Student: The target is enoyl-CoA hydratase from Malassezia, with this sequence: MSTETSVYKAREGDIPLLRSEFHVEKRIWVLTLMGQQTPDNRLTHSFIQEGMIPALRDIRAQWNAWVEQDEAEMGAALVTTAELSSKIFSNGLDLFNAIADPHFFNDYLNAMFTELLTFPIPTIAAVTGHAFAGGCTLALAHDYRVMNSKRGYICMNEIEFGAHIPQGMLGAIKSVVKTSQTMRKLVLEGHRFTGEEALKDGLVDATADSAEATLRVAMDMADKLRSRCAKNGWQVNKELIHRESLAMQFEPPRVSAKI
The starting binder is this nanobody: QVQLQESGGGLVQAGGSLRLSCTYSGQTASINSMGWFRQAPGKERETVATIAMPGDYTQYADAVKGRFTISRDNAKDTVYLEMNSLKPEDTAVYYCASDTLSEDYFTVINWGQGTQVTVSS

In silico complex, binder last:
Amino acid sequence: MSTETSVYKAREGDIPLLRSEFHVEKRIWVLTLMGQQTPDNRLTHSFIQEGMIPALRDIRAQWNAWVEQDEAEMGAALVTTAELSSKIFSNGLDLFNAIADPHFFNDYLNAMFTELLTFPIPTIAAVTGHAFAGGCTLALAHDYRVMNSKRGYICMNEIEFGAHIPQGMLGAIKSVVKTSQTMRKLVLEGHRFTGEEALKDGLVDATADSAEATLRVAMDMADKLRSRCAKNGWQVNKELIHRESLAMQFEPPRVSAKI
Amino acid sequence: QVQLQESGGGLVQAGGSLRLSCTYSGQTASINSMGWFRQAPGKERETVATIAMPGDYTQYADAVKGRFTISRDNAKDTVYLEMNSLKPEDTAVYYCASDTLSEDYFTVINWGQGTQVTVSS
């Protein structure tokens, strides 16, 4: 089985941000948060603008090319993960630099959520470790989540330092969380969900017993789901069910995230 | 644990200059970024300037761009805020803060005690 690998790097310092591995036979992309710019996989300006958004757009362009050439019948899928050795999937925003830049939320963060919420192929987050704040919402913006049951939490911990949840992040949360009980636990109580709790409350779709197994289950899920986008209907139906979440990316409230 | 101590505040006439210092100590390898924030009487605390510890990437609030400069000296474990062309509306308590990673991998915001800057007209 062949795999084509590329690395998205920050222009400043040539720092690796995101590794893309394309599994040619199955048409599954694996994007890996590499932990090299920030050990805890912060969603920095460069990570978003020079890593994640370019990677998503390259994948979308390839899918659109297959659709245009009538070569989409086998489908495709995307898996997002962190390095398997890392205890952390993502620890969220590069907070001080995000709140200092008036363009960060509307122009960069919300654009990334929009790419995921409108993505034309199935997306699965392999949550191999902690997914906190912006890292939690990155995972929730994927179509599916598989979570490591032996390590890590899914958590929105902004309440613990008095921060507002930005509207785009709240939109990602609302794409998954449909009950008031889970919404209060996640947002107001800052509950640290284990994989078992997250599965019970519908935050994740499956669990596995290690980082490696979490990725393997996500890859198996991707393989089972990839044909569902073959007729190019995944995006349009996903946009219909996520109408509110998408609107929240484009009409942010005037109140910015604060600490 | 990270501890922060500010210094350099005081009274200055409009158009003058001050340099604030923030010395950081403790588990400094866990610091992701540092920032200067300010709070004027009766107002909410607002961002002034920030610096990412990897790569020294900086950001500034619009109100201070071109007048204030954030920088650091790793040999002294100190972050500076160089304030030029000061205006009465810059009057506030200035706080240093750090965005740090706890042993449990949570983001922790550490604050200094603040230093008063007063700009007279």
């Amino acid at each position: 089985m062949s795999t084509e690998t590329s690395v998205y790097k920050a222009r400043e310092g040539d720092i690796p941000l995101l590794r893309s591995e394309f599994h040619v036979e199955k048409r599954i992309w694996v994007l890996t948060l590499m932990g090299q710019q920030t050990p805890d996989n912060r969603l920095t300006h460069s990570f978003i603008q020079e890593g994640m958004i370019p990677a998503l757009r390259d994948i979308r362009a390839q899918w659109n090319a297959w659709v245009e050439q009538d070569e989409a019948e086998m489908g495709a899928a995307l898996v997002t993960t962190a390095e398997l050795s890392s205890k952390i999937f993502s620890n969220g925003l590069d907070l001080f630099n995000a709140i200092a830049d008036p363009h960060f939320f509307n122009d960069y963060l919300n654009a990334m959520f929009t790419e995921l919420l409108t993505f034309p192929i199935p997306t699965i987050a392999a949550v191999t470790g902690h997914a906190f704040a912006g890292g939690c919402t990155l995972a929730l913006a994927h179509d599916y989540r598989v979570m490591n049951s032996k390590r890590g939490y899914i958590c929105m911990n902004e309440i613990e330092f008095g921060a507002h949840i930005p509207q785009g992040m709240l939109g990602a949360i609302k794409s998954v969380v449909k009950t008031s009980q889970t919404m209060r636990k996640l947002v107001l109580e800052g509950h640290r969900f284990t994989g078992e709790e997250a599965l019970k409350d519908g935050l994740v779709d499956a669990t596995a017993d290690s980082a490696e197994a979490t990725l393997r289950v996500a890859m198996d899920m991707a393989d089972k789901l990839r044909s569902r986008c073959a007729k190019n209907g995944w995006q349009v139906n996903k946009e219909l069910i996520h109408r509110e979440s998408l609107a929240m990316q484009f009409e942010p409230p005037r109140v910015s995230a604060k600490i | 644990q990270v501890q922060l101590q500010e210094s350099g505040g005081g009274l200055v006439q409009a158009g003058g200059s001050l340099r604030l210092s923030c010395t950081y100590s403790g588990q400094t390898a866990s610091i992701n970024s540092m920032g200067w924030f300010r709070q004027a009487p009766g107002k909410e605390r607002e961002t002034v300037a920030t610096i990412a510890m990897p790569g020294d990437y900086t950001q500034y609030a619009d109100a201070v761009k071109g007048r204030f400069t954030i920088s650091r000296d790793n040999a002294k474990d100190t972050v500076y805020l160089e304030m030029n062309s000061l205006k009465p509306e810059d009057t506030a308590v200035y706080y240093c803060a750090s965005d740090t990673l706890s042993e449990d991998y949570f983001t922790v915001i550490n604050w200094g005690q603040g230093t008063q800057v007063t700009v007279s007209s």
Where do they meet?

Tutor: Numbering runs sequentially along each chain, without an antibody scheme. The nanobody's CDR loops and part of its framework cover a helical patch including target Phe96 and Asn97, along with loops bearing Arg42, Lys87, His130 and Arg192. All structures and binding changes here are computed predictions, not observations.

Student: How does binding shift, if at all, with Ala52→Val and Tyr105→Ser?

Tutor: It shifts downward in the prediction. In CDR3, Tyr105 rests against target Lys87, Ile88 and His130. Serine keeps only Ile88 and the backbone hydrogen bond to Asn91. Val52 in CDR2 merely grazes the target, and binder Asn32 loses its hold on Arg42 and Asp94. The lost ring may matter, but neither replacement is isolated. We keep the starting design.

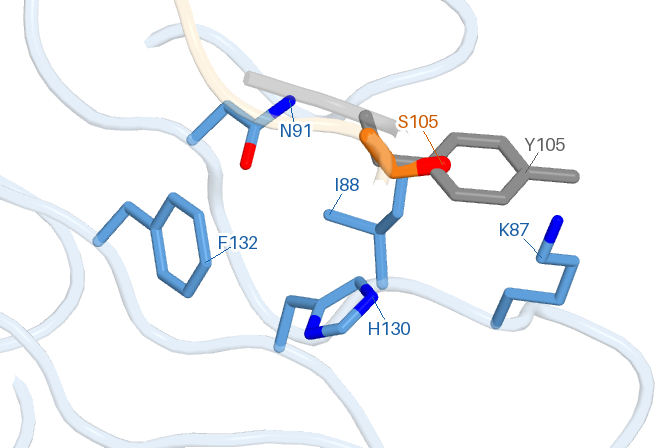
Tyr105→Ser near target Lys87, Ile88 and His130, with the old side chain gray, the new one orange and target residues blue. The close-ups each come from a single predicted structure, whose polar contacts are dashed; the description keeps to bonds found in a majority of the models.

Student: What happens to binding if we go with Thr50→Tyr, Ala52→Ile and Pro54→Tyr?

Tutor: Predicted binding gets much weaker, and no reliable complex emerges. Thr50 normally lies against target Phe96 and hydrogen-bonds to Asn97, while the other two positions only brush the surface. These larger side chains may crowd CDR2.

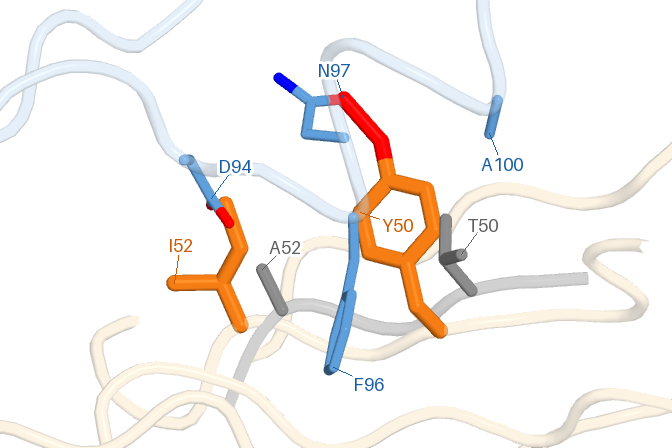
Thr50→Tyr and Ala52→Ile beside target Asp94, Phe96, Asn97 and Ala100.

Student: Give a verdict on Thr50→Val, Ser98→Tyr and Phe106→Tyr: tighter, looser or the same?

Tutor: Far looser, by prediction, and again the placement is uncertain. Valine has threonine's shape but lacks the hydroxyl to bond with target Asn97. Ser98, at the edge of target Phe96, gains a ring, and Phe106, against Phe132 and Arg192, gains a hydroxyl. Any of these could be responsible.

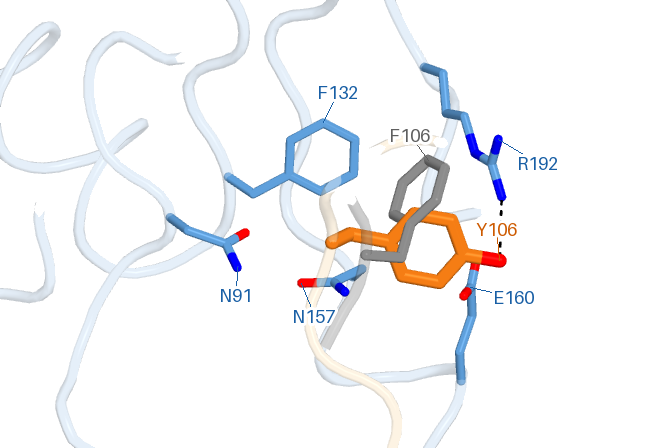
Phe106→Tyr near target Phe132, Glu160 and Arg192.

Student: How does Gly35→Met with Phe106→Asp fare against the best design so far?

Tutor: It is predicted to fare far worse, with no trustworthy arrangement to inspect. Gly35 in CDR1 just reaches target Phe96, so methionine may be too long there. Aspartate also puts a charge where a ring lay against target Phe132.

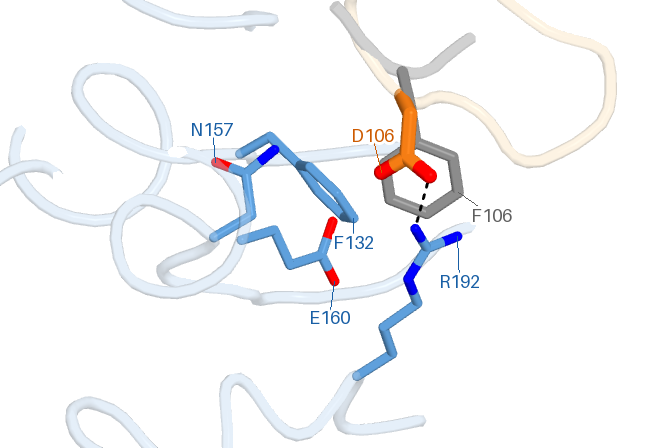
Phe106→Asp near target Phe132, Asn157, Glu160 and Arg192.

Student: Would Ala97→Tyr, Ser98→Leu, Asp104→Leu and Ile109→Val hurt the binder's grip?

Tutor: Yes, they are expected to weaken it greatly, and the model cannot settle on a complex. Binder Ala97 and Ile109 both sit against target Phe96, with Ile109 also reaching Phe161. Enlarging one and trimming the other plausibly spoils that fit, though the two new leucines could contribute.

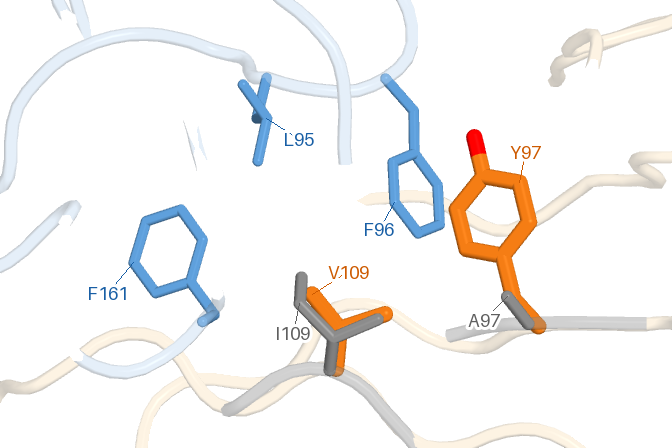
Ile109→Val and Ala97→Tyr near target Leu95, Phe96 and Phe161, with the variant laid onto the earlier design's pose.

Student: Summarise the binding consequence of Tyr57→Arg and Ser98→Asp.

Tutor: Essentially unaltered binding, as modelled. Arg57 in CDR2 keeps tyrosine's contact with target His45 and adds a hydrogen bond to it, while Asp98 still only skims Phe96. Small gains and losses along CDR3 bring no clear benefit, so the starting design stays.

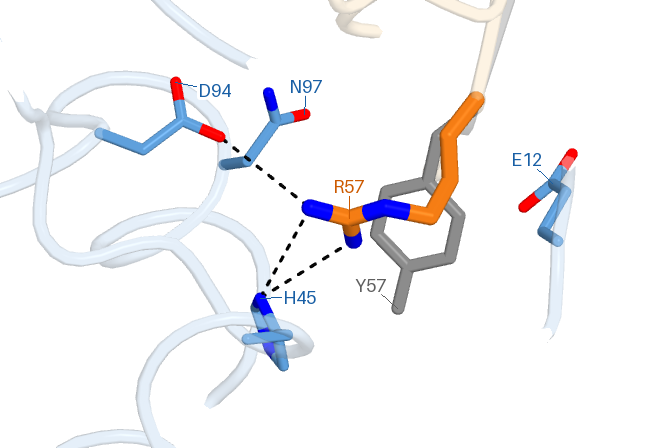
Tyr57→Arg near target Glu12, His45 and Asn97.

Student: Which way does binding shift with Asn32→Ser and Asp99→Ile?

Tutor: Downward, in the model. Asn32 in CDR1 touches target Arg42 and hydrogen-bonds to Asp94, whereas the shorter serine holds neither. Ile99 in CDR3 lies against Leu95 and Phe96 and removes a like-charge pairing with Asp94, but gives up the salt bridge to Arg42. I infer that these polar links outweigh the added hydrophobic contact.

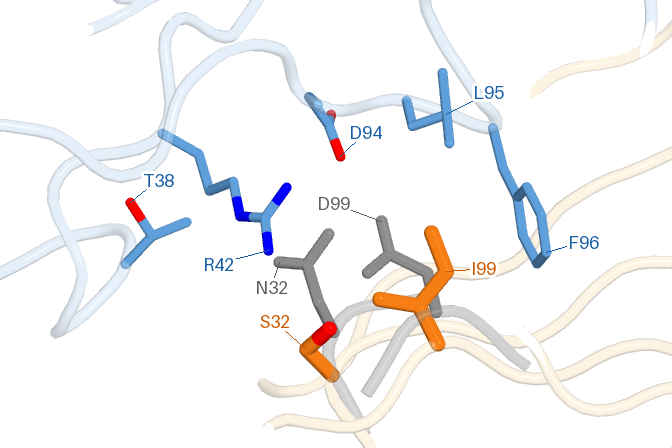
Asp99→Ile and Asn32→Ser around target Arg42, Asp94, Leu95 and Phe96.

Student: What happens with Pro54→Arg, Thr100→Asn and Asp104→Glu?

Tutor: Predicted binding improves. Pro54 only grazes target Gln37, but the long arginine lies against Pro39. Glu104 forms a salt bridge with Arg192, probably helped by its extra reach, and a backbone hydrogen bond with His130. Position 100 has no stable contact either way. All three replacements carry forward in the best design so far.

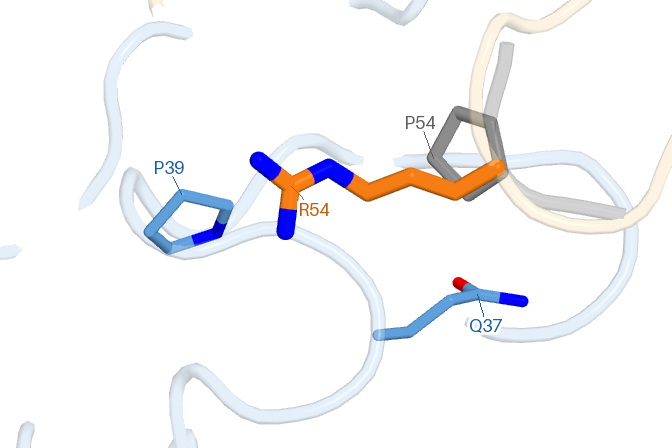
Pro54→Arg beside target Gln37 and Pro39.

Student: Tighter, looser or the same with Arg54→Thr, Ser98→Trp and Leu101→Tyr?

Tutor: Looser, the prediction says. Thr54 loses target Pro39, and the Glu104 bridge to Arg192 disappears too. Trp98 hardly touches Phe96 despite its size. Tyr101 keeps leucine's contact with Asp40 and adds Ile88, but that apparently cannot offset the losses, so none of this is kept.

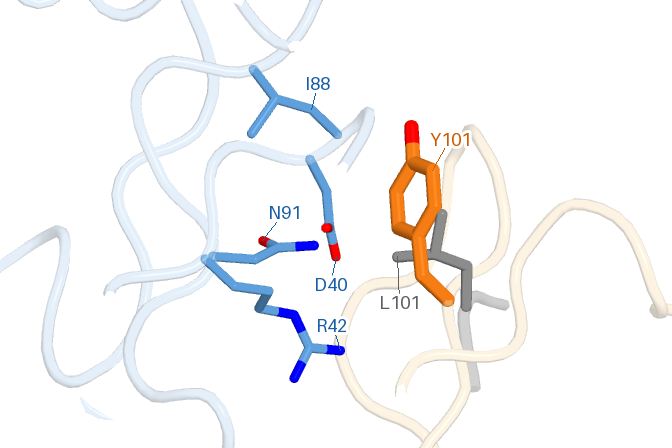
Leu101→Tyr near target Asp40, Arg42 and Ile88.

Student: How does the design with Tyr57→Arg, Leu101→Tyr, Glu103→Asp and Phe106→Gly fare?

Tutor: It fares better in the prediction, and all four carry forward. Arg57 again hydrogen-bonds to target His45, and Tyr101 spans Pro39 and Asp40. Unlike the unengaged glutamate, Asp103 makes a salt bridge with Lys87 and a backbone hydrogen bond with His130. Gly106 gives up the ring's packing on Phe132 and Arg192, while binder Tyr105 leaves Lys87 and bonds through the backbone to Asn157. Glycine may let CDR3 settle differently, though the credit belongs to the set.

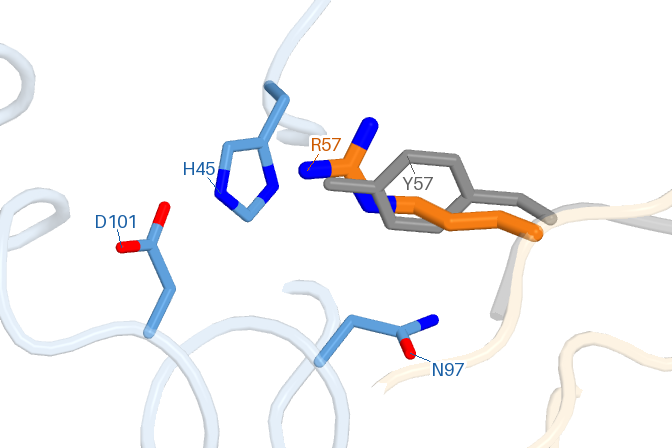
Tyr57→Arg near target His45, Asn97 and Asp101.

Student: Would Ala52→Thr, Gly55→Thr and Tyr105→Ser hurt the grip?

Tutor: No, they are predicted to improve it, and they join the best design so far. Thr52 hydrogen-bonds to target Asn97, which alanine only brushes, and Thr55 makes no lasting contact. Ser105 keeps the backbone bond to Asn157 and replaces packing on Arg192 with a hydrogen bond. Arg57 loses its bond to His45.

Student: Why might Tyr105→Ser turn up in designs with opposite outcomes?

Tutor: Its surroundings differ, as do the accompanying replacements. Earlier it removes a ring lying against target Lys87 and His130. Here the position faces Arg192, which offers serine a partner.

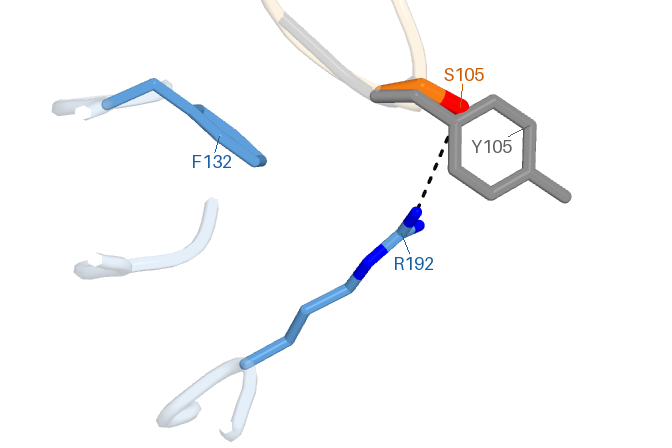
Tyr105→Ser beside target Phe132 and Arg192.

Student: Sum up the effect of Thr52→Val, Tyr101→Asn, Ser105→Phe and Ile109→Leu.

Tutor: Reduced binding is predicted, so they are dropped. Val52 loses the hydrogen bond to target Asn97, and Phe105 trades the one to Arg192 for packing. Asn101 gives up Pro39 but bonds to Arg42, while Leu109 keeps its hydrophobic neighbours and adds Ile259. The two missing hydroxyl bonds are a plausible cause.

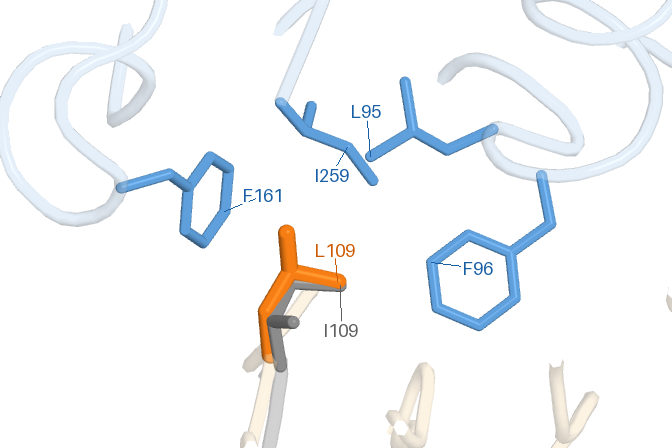
Ile109→Leu among target Leu95, Phe96, Phe161 and Ile259.

Student: Does binding shift with Gly35→Ala and Val108→Ile?

Tutor: It shifts upward in the model, and both are kept. Alanine's methyl group makes real contact with target Phe96, which glycine scarcely reaches. That suggests a small gap, consistent with methionine being too large. Position 108 in CDR3 has no stable target contact before or after, so any effect there is probably indirect. Binder Gln59 also gains a hydrogen bond to target Asn97.

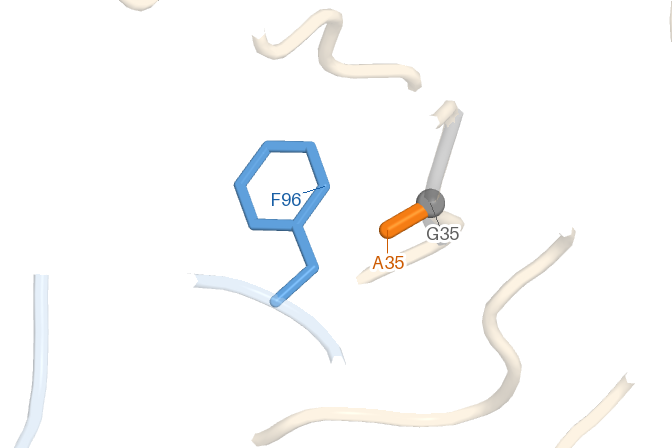
Gly35→Ala beside target Phe96.

Student: And what happens if we go with Ala97→Val and Gly106→Arg?

Tutor: Predicted binding gets much weaker. Val97 still touches target Phe96, perhaps too snugly. Arg106 reaches Phe132 but brings a positive charge close to Arg192. Binder Ser105 and Thr107 also lose their hydrogen bonds to Asn157 and Arg42 respectively, suggesting that repulsion or bulk displaces the loop.

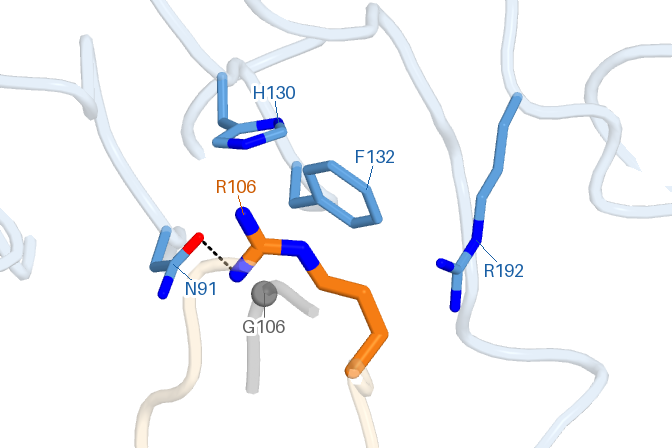
Gly106→Arg near target His130, Phe132 and Arg192, with the old binder laid onto the new pose.

Student: Which design is best overall?

Tutor: The one completed by Gly35→Ala and Val108→Ile. Its interface is modelled with confidence, and it is predicted to bind far better than the start.
Its sequence is: QVQLQESGGGLVQAGGSLRLSCTYSGQTASINSMAWFRQAPGKERETVATITMRTDRTQYADAVKGRFTISRDNAKDTVYLEMNSLKPEDTAVYYCASDNYSDESGTIINWGQGTQVTVSS

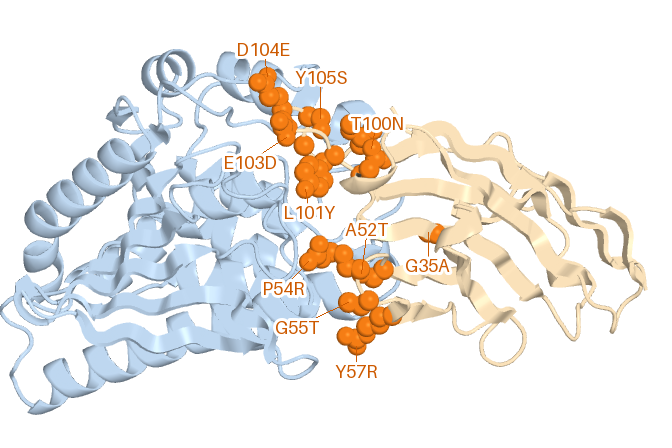
The whole final complex, with the target pale blue, the binder pale orange and side chains that differ from the start as orange spheres.

Student: So what does this target want from a binder?

Tutor: The predictions favor a close fit around target Phe96, with small binder residues at Ala35 and Ala97 and larger hydrophobic ones at Phe37 and Ile109. Beside it, target Asn97 takes hydrogen bonds from Thr50, Thr52 and Gln59. Binder Asp99 and Thr107 hold Arg42, Asn32 bonds to Asp94, and Asp103 pairs with Lys87.

Farther out, they favor the long Arg54 against target Pro39, Arg57 pairing with Glu12, Tyr101 over Asp40 and Ile88, and small Ser105 and Gly106 near Asn157. Framework Glu44 and Trp111 meet target Lys258 and Ile259.

They disfavor bulk at binder positions 35, 50, 97 and 98, purely hydrophobic replacements at 50, 52 or 99, and a positive charge at 106 beside target Arg192. Since the replacements come in groups, these preferences are inferences, and each may depend on its neighbours.